Mutating a nanobody against YtkD

The target is YtkD, a putative 8-oxo-dGTP diphosphatase from Jeotgalicoccus, and the starting design is a nanobody of 125 residues that settles into no reliable position on it. All structures and binding effects described here are computed, and none has been measured.

Target sequence: MKTFTDFEGRRVTLENSYVENTKHVLIIPKFNGQFLLTKHKERGVEFPGGKVDEGESLVEGAQRELYEETGGLVGNLHFVGTYTVHDDEETFSKAAFCCNIERLDELKHYYETHGPMLVDDIDDIADDDKSLLLKDDCIVYLYNEVRENGCQ

Starting nanobody: EVQLVESGGGLVEAGGSLRLSCVASGLTSRINALAWFRQVPGQEREFVSHISLSTGSTYYADSVKGRFTISRDNAKNAMYLQMNELKPDDTAVYYCAALPVPVRREDLIEAVEFWGQGTQVTVSS

Predicted structure:
């Protein structure tokens, strides 16, 4: 288990297993050798993710959030870890996945984002364009694991 | 080849019930949800309900929650929409749809890969 500190000073733990009552997902998707991100209208450039619905599995929610935010379709997601943000009042967890996108559709609406963005490396993104989430040490650690070891 | 065939439409008085059926054949492994959409002439198709093929989870548009129930029968390759407490505003052509992901927003009609031919539901006052 690894420990990080987020941008707000909260303790973050990362473990290689699913955590009970996890309601959020994060996806580190690849398409044709590039990484697929979203341009969030308020937060900036970040990996797709969100909260799963009642009755929705983590995998199903991740597939849905990925498609809704980017148009990316995937049959298989690969679990890469659960990170937990520890807050005095509320603790929450995100299940992180990676995947190789099978098809990228162009959608009429991307909701809270301006749509997908493909990069060879997140370091190619100007720091002012990155969301705080994309600068988060735990998320960067997960990205580097996927970049160096692949998504399998 | 994917084929979706709807049935069960008809004329019913307000407050009544109908059960729509969709027989789905040839579904590929990329299809993970079946859904109902409806269309009033001159308007775009609108989402009604979906059911996940992997988990069986269901989702409903706000306008039909509590009145409509989606279900499926794997042995018959069929999906159903039980429509209760029907209102004149429910009058539409109802379409069966197949999707790669179980979208839950009404404006993601682009996700639909295959459509049925539709079945008319008419609710009289």
């Amino acid at each position: 288990m690894k420990t990080f500190t987020d941008f707000e000073g909260r303790r973050v733990t990362l473990e290689n297993s699913y955590v009970e009552n996890t309601k959020h997902v994060l996806i580190i998707p690849k398409f044709n050798g590039q990484f697929l991100l979203t341009k969030h209208k308020e937060r900036g450039v970040e990996f797709p993710g969100g909260k799963v619905d009642e009755g929705e599995s983590l995998v199903e929610g991740a597939q849905r959030e990925l498609y809704e935010e980017t148009g990316g379709l995937v049959g298989n997601l690969h679990f890469v870890g659960t990170y937990t943000v520890h807050d005095d009042e509320e603790t929450f967890s995100k299940a992180a996945f990676c995947c190789n996108i099978e098809r990228l559709d162009e959608l009429k609406h991307y909701y809270e984002t301006h749509g997908p963005m493909l990069v060879d490396d997140i370091d190619d993104i100007a720091d002012d364009d990155k969301s705080l989430l994309l600068k988060d040490d735990c998320i960067v650690y997960l990205y580097n694991e996927v970049r160096e070891n692949g998504c399998q | 080849e994917v084929q979706l065939v709807e049935s069960g439409g008809g004329l019913v008085e307000a407050g009544g019930s109908l059960r729509l059926s969709c027989v789905a054949s040839g579904l590929t492994s990329r299809i993970n949800a079946l859904a109902w959409f409806r269309q009033v002439p001159g308007q775009e198709r609108e989402f009604v309900s979906h059911i996940s093929l992997s988990t069986g989870s269901t989702y409903y548009a706000d306008s039909v929650k509590g009145r409509f129930t989606i279900s499926r029968d794997n042995a018959k390759n069929a999906m159903y929409l039980q429509m209760n407490e029907l209102k004149p505003d429910d009058t539409a052509v109802y379409y069966c749809a197949a999707l790669p992901v179980p979208v839950r927003r009404e404006d993601l009609i682009e996700a639909v890969e295959f459509w049925g031919q539709g079945t008319q539901v008419t609710v009289s006052s």

Residues are numbered sequentially along each chain, without an antibody numbering scheme. Each round mutates the baseline, the best design so far, and is compared with it.

The first round puts lysine in place of Arg104, in the nanobody's CDR3 loop. With the starting design unplaced, the arginine has no contacts to assign. The predicted effect is negative. Lysine keeps the positive charge but offers fewer hydrogen-bond donors; this variant is also unplaced, so the cause stays open.

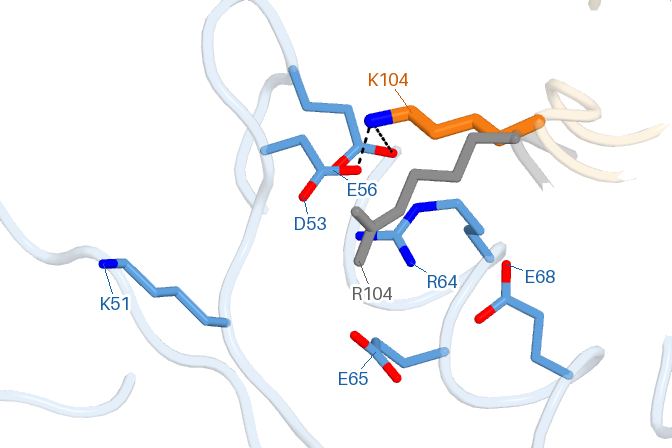
Lysine (orange) in place of Arg104 (gray), with target residues in blue, including Asp53, Glu56, Arg64 and Glu68. In every panel, a dashed line is a polar contact in that particular model; only those that persist from model to model count as bonds in the text.

Next comes asparagine in place of Pro100, another CDR3 residue with no known partner. Predicted binding is reduced, and the nanobody still finds no definite position. Losing the proline ring may loosen the loop, though there are no contacts to confirm this.

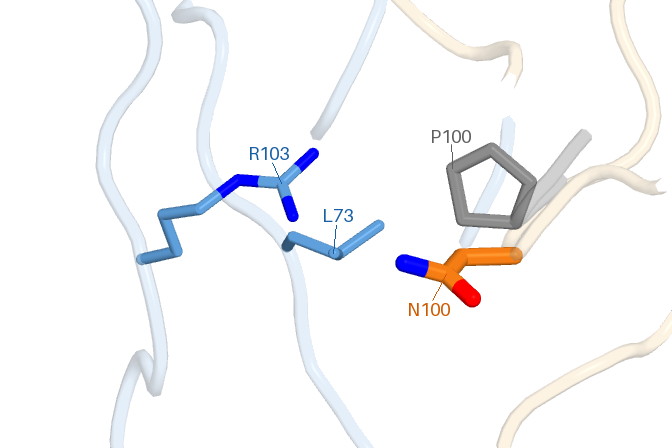
Asparagine in place of Pro100, with the target's Leu73 and Arg103.

Aspartate in place of Leu108 turns a hydrophobic CDR3 side chain, as yet without assignable contacts, into an acidic one. The mutation is computed to be unfavorable. No clear binding mode emerges to explain why.

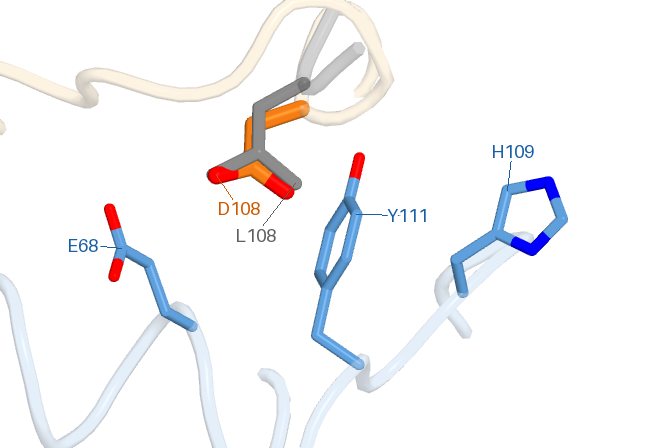
Aspartate in place of Leu108, with the target's Glu68, His109 and Tyr111.

The following round combines lysine in place of Arg30 in CDR1 with leucine in place of Pro100 and glutamine in place of Glu113 in CDR3. None of the old residues has an established contact. Together the mutations are expected to hurt. The placement remains uncertain and the blame cannot be divided, although both variants lacking Pro100 have now fallen behind.

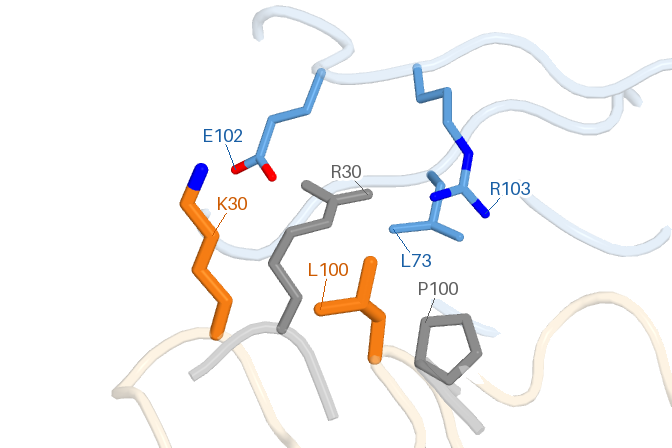
Lysine in place of Arg30 and leucine in place of Pro100, with the target's Leu73, Glu102 and Arg103.

Glutamine in place of Glu110 removes a CDR3 charge while keeping the side chain's shape. The glutamate has no defined partner. Predicted binding is improved, and this becomes the baseline. The nanobody now takes up a definite position, with CDR3 against the target helix that carries Gln63, Arg64, Tyr67 and Glu68. Gln110 itself only brushes the target's Tyr67, Arg103, Asp105, Glu106 and Leu107. With acidic residues in that neighborhood, the gain plausibly comes from relieving repulsion.

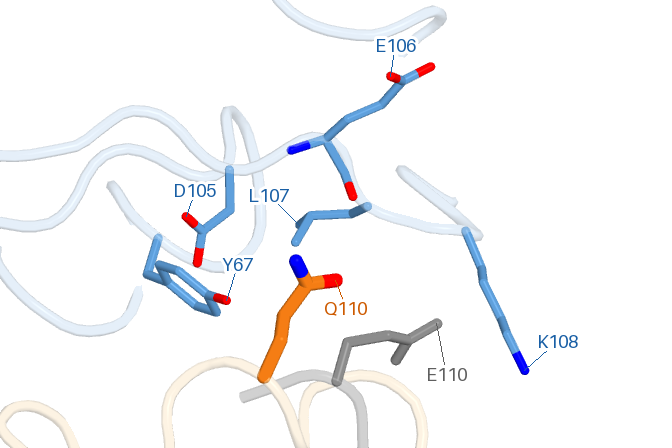
Glutamine in place of Glu110, with the target's Tyr67, Asp105, Glu106 and Leu107.

On this baseline, the next mutation is tyrosine in place of Val101, a CDR3 residue that rests against the target's Gln63, Arg64, Tyr67 and Leu73. It is predicted to be deleterious. The nanobody loses its defined position, perhaps because the long aromatic side chain does not fit where the compact valine sits.

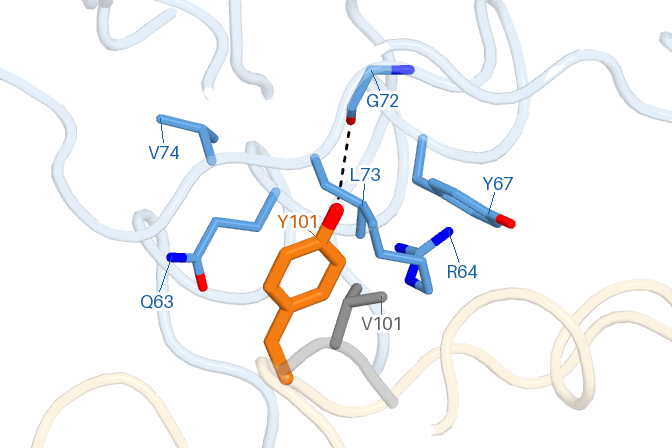
Tyrosine in place of Val101, with the target's Gln63, Arg64, Tyr67 and Leu73.

Further along CDR3, alanine goes in place of Asp107, which lies against the target's His109. The predicted effect is negative, and the variant cannot be placed reliably. The lost histidine contact may matter in this baseline, or the aspartate may help shape the loop.

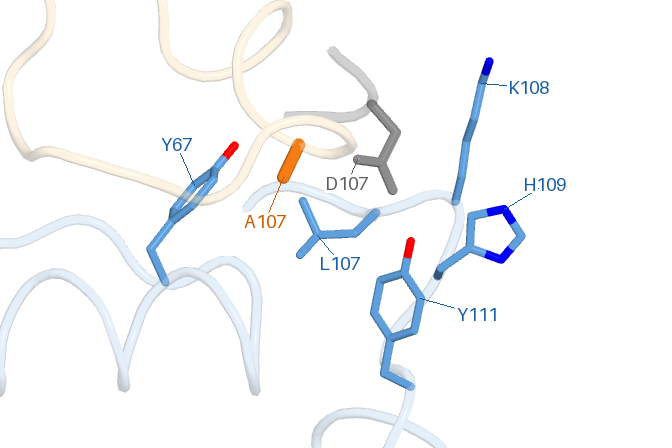
Alanine in place of Asp107, overlaid on the earlier design's pose, with the target's Tyr67, His109 and Tyr111.

Arginine in place of Gln110 brings a positive charge to the position that grazes the target's Tyr67 and the loop around Glu106. Predicted binding is reduced, with no settled arrangement left. Since glutamine outperforms both glutamate and arginine, charge attraction alone cannot describe this spot; a neutral side chain of moderate length seems to suit it better.

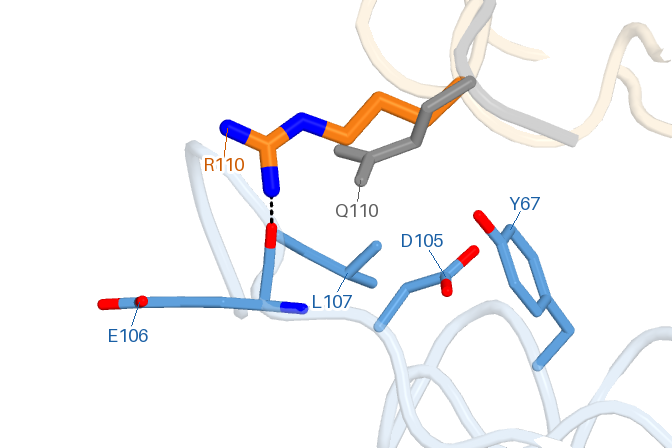
Arginine in place of Gln110, with the target's Tyr67, Asp105, Glu106 and Leu107.

The next round tests aspartate in place of Arg104. In the baseline, this arginine forms salt bridges with the target's Asp53 and Glu68 and lies against Arg64, despite their like charges. The mutation is computed to be strongly unfavorable, and the defined binding mode disappears. Reversing the charge probably trades attraction for repulsion among the target's carboxylates. The earlier setback with lysine suggests that arginine's reach and broad guanidinium group matter too.

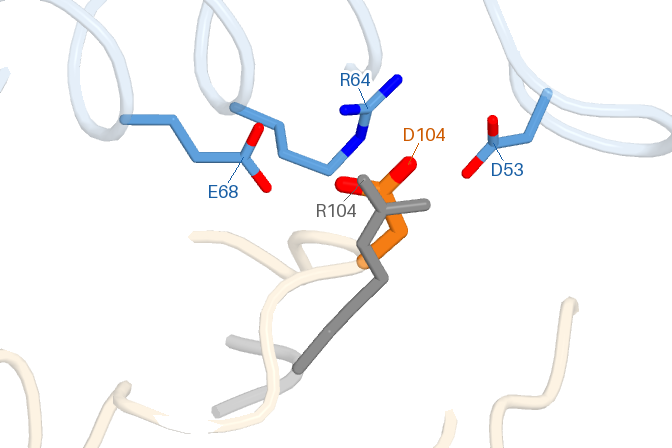
Aspartate in place of Arg104, overlaid on the earlier design's pose, with the target's Asp53, Arg64 and Glu68.

Glutamine in place of Ser57 in CDR2 is then combined with glutamate in place of Asp107 and arginine in place of Leu108. The serine only skims the target's Gly55 and Glu60, the aspartate meets His109, and the leucine leans on Tyr67, Glu68 and Leu107. The predicted effect is sharply negative. No dependable complex remains. All the new side chains are longer and could crowd the interface, but none can be singled out.

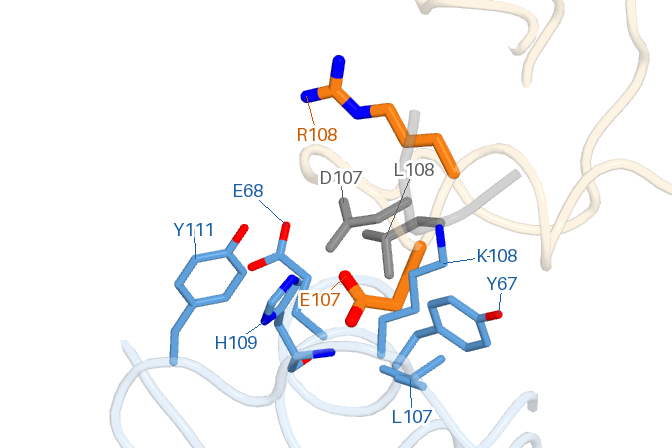
Glutamate in place of Asp107 and arginine in place of Leu108, overlaid on the earlier design's pose, with the target's Tyr67, Glu68, Leu107 and His109.

Another combination puts isoleucine in place of Val101, leucine in place of Val103 and alanine in place of Asp107. Val101 touches the target's Gln63, Arg64, Tyr67 and Leu73, Val103 has no consistent partner, and Asp107 touches His109. The set is predicted to be beneficial, and all three mutations enter the baseline.

Ile101 keeps the valine's contacts except Arg64, Leu103 still has no steady partner, and Ala107 lightly touches the target's Tyr111. Elsewhere, the nanobody's Thr55 now meets Glu60, and its Arg104 settles against Asp53 and Glu56 while giving up the salt bridge to Glu68. Its Leu108 loses touch with the target's Leu107. The loop appears to have reseated. Because Ala107 alone was computed to be unfavorable, the gain seems to need at least one of the larger aliphatic side chains, though which one is unresolved.

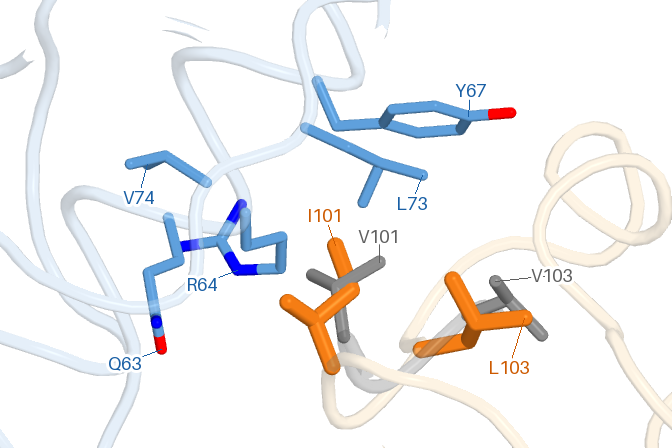
Isoleucine in place of Val101 and leucine in place of Val103, with the target's Gln63, Arg64, Tyr67 and Leu73.

Aspartate in place of Gln110 comes next. By now the glutamine hydrogen-bonds to the backbone of the target's Glu106 and Lys108 and rests on Leu107. Predicted binding is greatly reduced, and the nanobody's position becomes uncertain again. Aspartate is shorter, lacks the amide's hydrogen-bond donor and restores a negative charge near an acidic stretch, any of which could contribute.

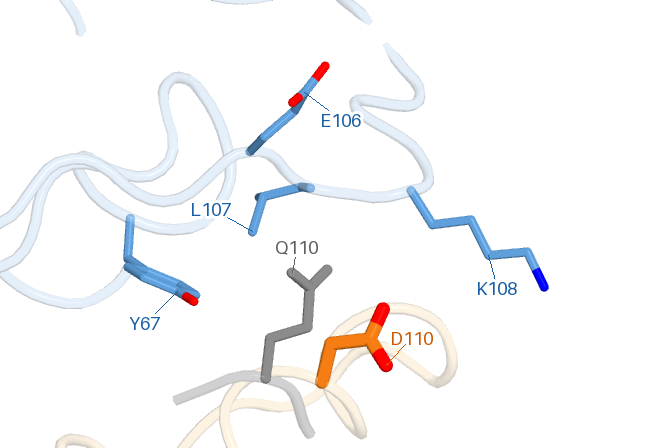
Aspartate in place of Gln110, with the target's Tyr67, Glu106, Leu107 and Lys108.

The neighboring CDR3 position receives tryptophan in place of Ala111. The alanine sits against the target's Tyr67 and hydrogen-bonds to it through its own backbone. This mutation is expected to hurt badly. The variant has no reliable placement, likely because an indole ring cannot be accommodated where the main chain approaches the tyrosine so closely.

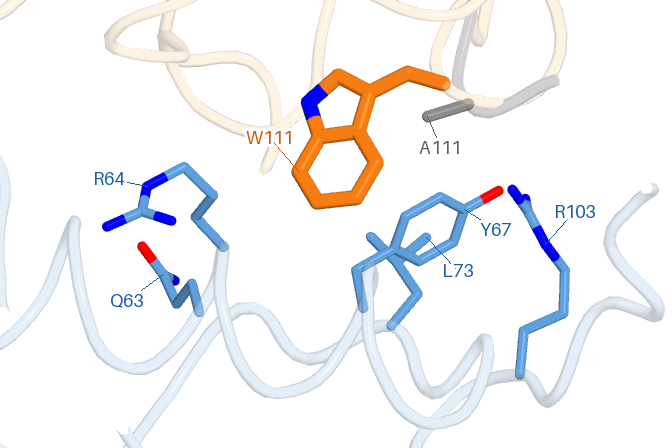
Tryptophan in place of Ala111, with the target's Gln63, Tyr67, Leu73 and Arg103.

Alanine in place of Leu108 trims a side chain that lies against the target's Tyr67 and Glu68. The predicted effect is strongly positive, and the mutation is carried forward. Ala108 makes no lasting contact, but its neighbors gain some: the nanobody's Leu103 now packs against Arg64, while Ala107 meets Tyr67 and forms a backbone hydrogen bond to Tyr111. Its Arg104 loses packing against Asp53 and Glu56, as does its Arg105 against Glu68. The leucine may have been holding the rest of the loop away from a better fit. Aspartate did poorly here in the starting design, so being both small and uncharged may be what counts.

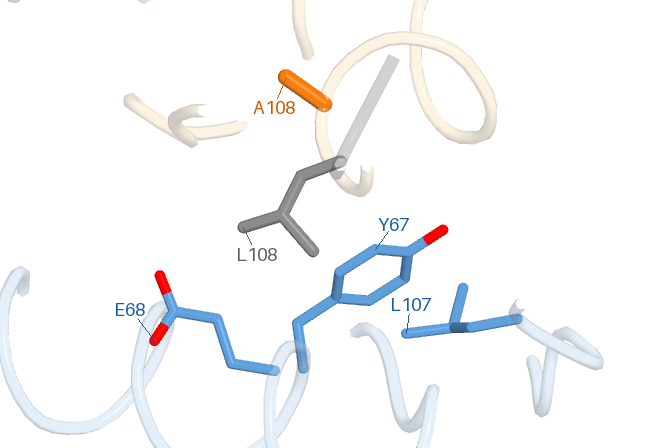
Alanine in place of Leu108, with the target's Tyr67, Glu68 and Leu107.

The next round places histidine in place of Ile101, which now contacts the target's Gln63 and Leu73. Predicted binding is essentially unchanged, and the baseline keeps isoleucine. Histidine still lies against Gln63 and hydrogen-bonds to it and to the backbone of Val74, but drops the Leu73 contact. The nanobody's Glu113 also gains a salt bridge with the target's Arg103. The polar gains may roughly offset the lost hydrophobic packing. The site thus accepts a small ring, although the larger tyrosine fared poorly on an earlier baseline.

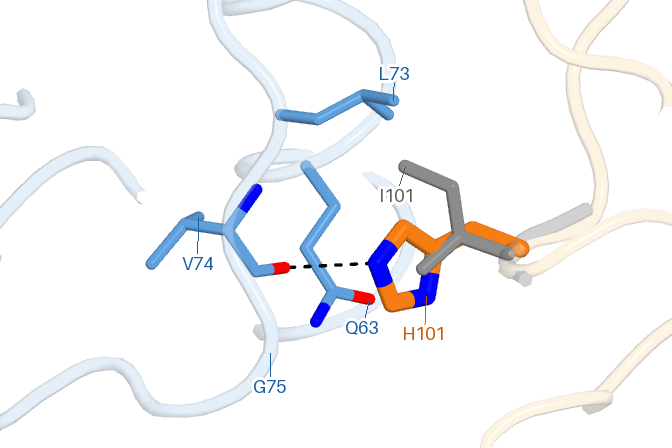
Histidine in place of Ile101, with the target's Gln63, Leu73 and Val74.

Threonine in place of Ile101, tyrosine in place of Leu103 and phenylalanine in place of Ala107 are tried together. The isoleucine touches the target's Gln63 and Leu73, the leucine Arg64 and Tyr67, and the alanine Tyr67 and Tyr111, with a backbone hydrogen bond to the latter. The combination is predicted to be highly deleterious.

Thr101 hydrogen-bonds to Gln63 but loses Leu73, and Tyr103 keeps the leucine's partners. Phe107 reaches further, to the target's Glu68 and Leu107, yet loses the backbone hydrogen bond. In CDR2, Thr55 and Ser57 give up their hydrogen bonds to Glu60, while Ser54 gains one. The added bulk may shift the nanobody enough to disturb CDR2, but the mutations' separate effects are unknown.

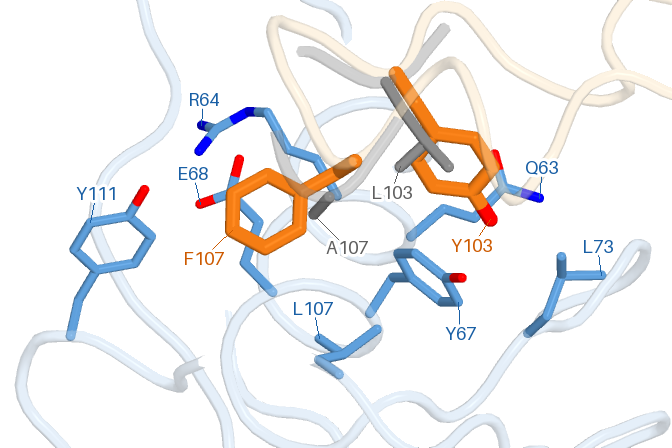
Phenylalanine in place of Ala107 and tyrosine in place of Leu103, with the target's Arg64, Tyr67, Glu68 and Tyr111.

In CDR2, glycine in place of Ser52 removes a hydroxyl that hydrogen-bonds to the target's Glu60. The mutation is predicted to be neutral, and the serine stays. Glycine makes only glancing contact with Glu60. The lost bond may be dispensable because the baseline also engages that carboxylate through Thr55 and Ser57.

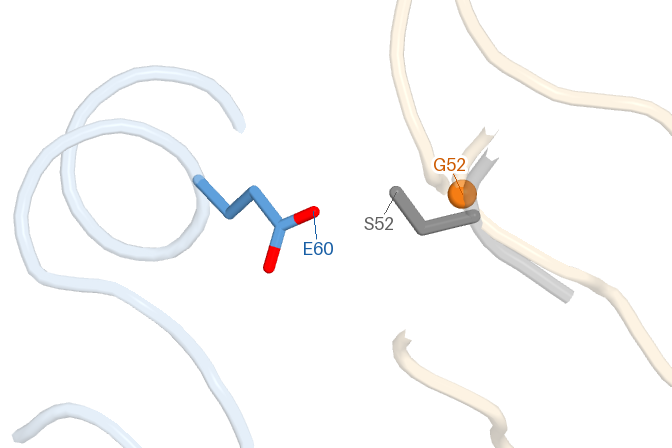
Glycine in place of Ser52, with the target's Glu60.

The best design overall carries Ile101, Leu103, Ala107, Ala108 and Gln110, all in CDR3. Its predicted binding is greatly improved over the start, and its interface is modelled with confidence.

Final nanobody: EVQLVESGGGLVEAGGSLRLSCVASGLTSRINALAWFRQVPGQEREFVSHISLSTGSTYYADSVKGRFTISRDNAKNAMYLQMNELKPDDTAVYYCAALPIPLRREAAIQAVEFWGQGTQVTVSS

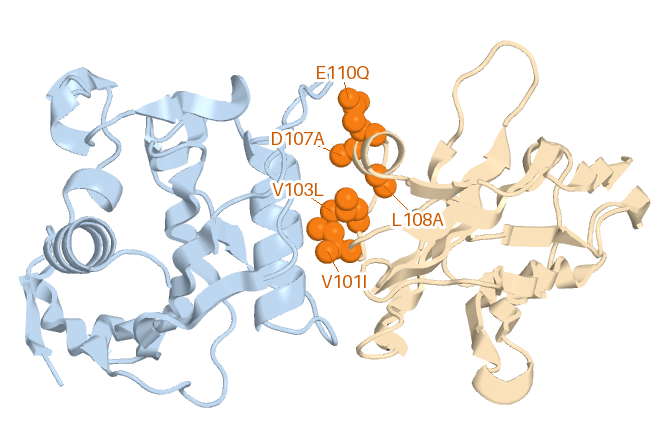
The whole final complex, with the target in pale blue, the nanobody in pale orange and the side chains that differ from the start as orange spheres.

The predictions favor a binder that covers the target's helix from Glu60 to Glu68 and reaches the loops beside it. Along the helix, they favor compact hydrophobic side chains: the nanobody's Pro100 on Leu73, Ile101 on Gln63 and Leu73, Pro102 on Glu60, and Leu103 on Arg64 and Tyr67. Histidine is a comparable option at position 101. The target's acidic groups suit positive or hydroxyl-bearing partners. The nanobody's Arg104 pairs with Asp53 and Glu56 and its Arg105 with Glu68, while its Ser52, Thr55 and Ser57 hydrogen-bond to Glu60, with Ser52 apparently expendable. Its framework Glu44 adds an untested salt bridge to the target's Lys108.

Near the target's Tyr67 and Tyr111, the predictions favor small residues that let the backbone come close: alanine at nanobody positions 108 and 111, and at 107 when accompanied by Ile101 and Leu103. Position 110 does best with a neutral glutamine that can bond to the backbone of the target's Glu106. The predictions disfavor either charge at 110, replacing Pro100 or Arg104, and large aromatic rings at 101 or 111. Around Tyr67, a side chain that touches the target can still cost predicted binding, apparently by keeping its neighbors from fitting.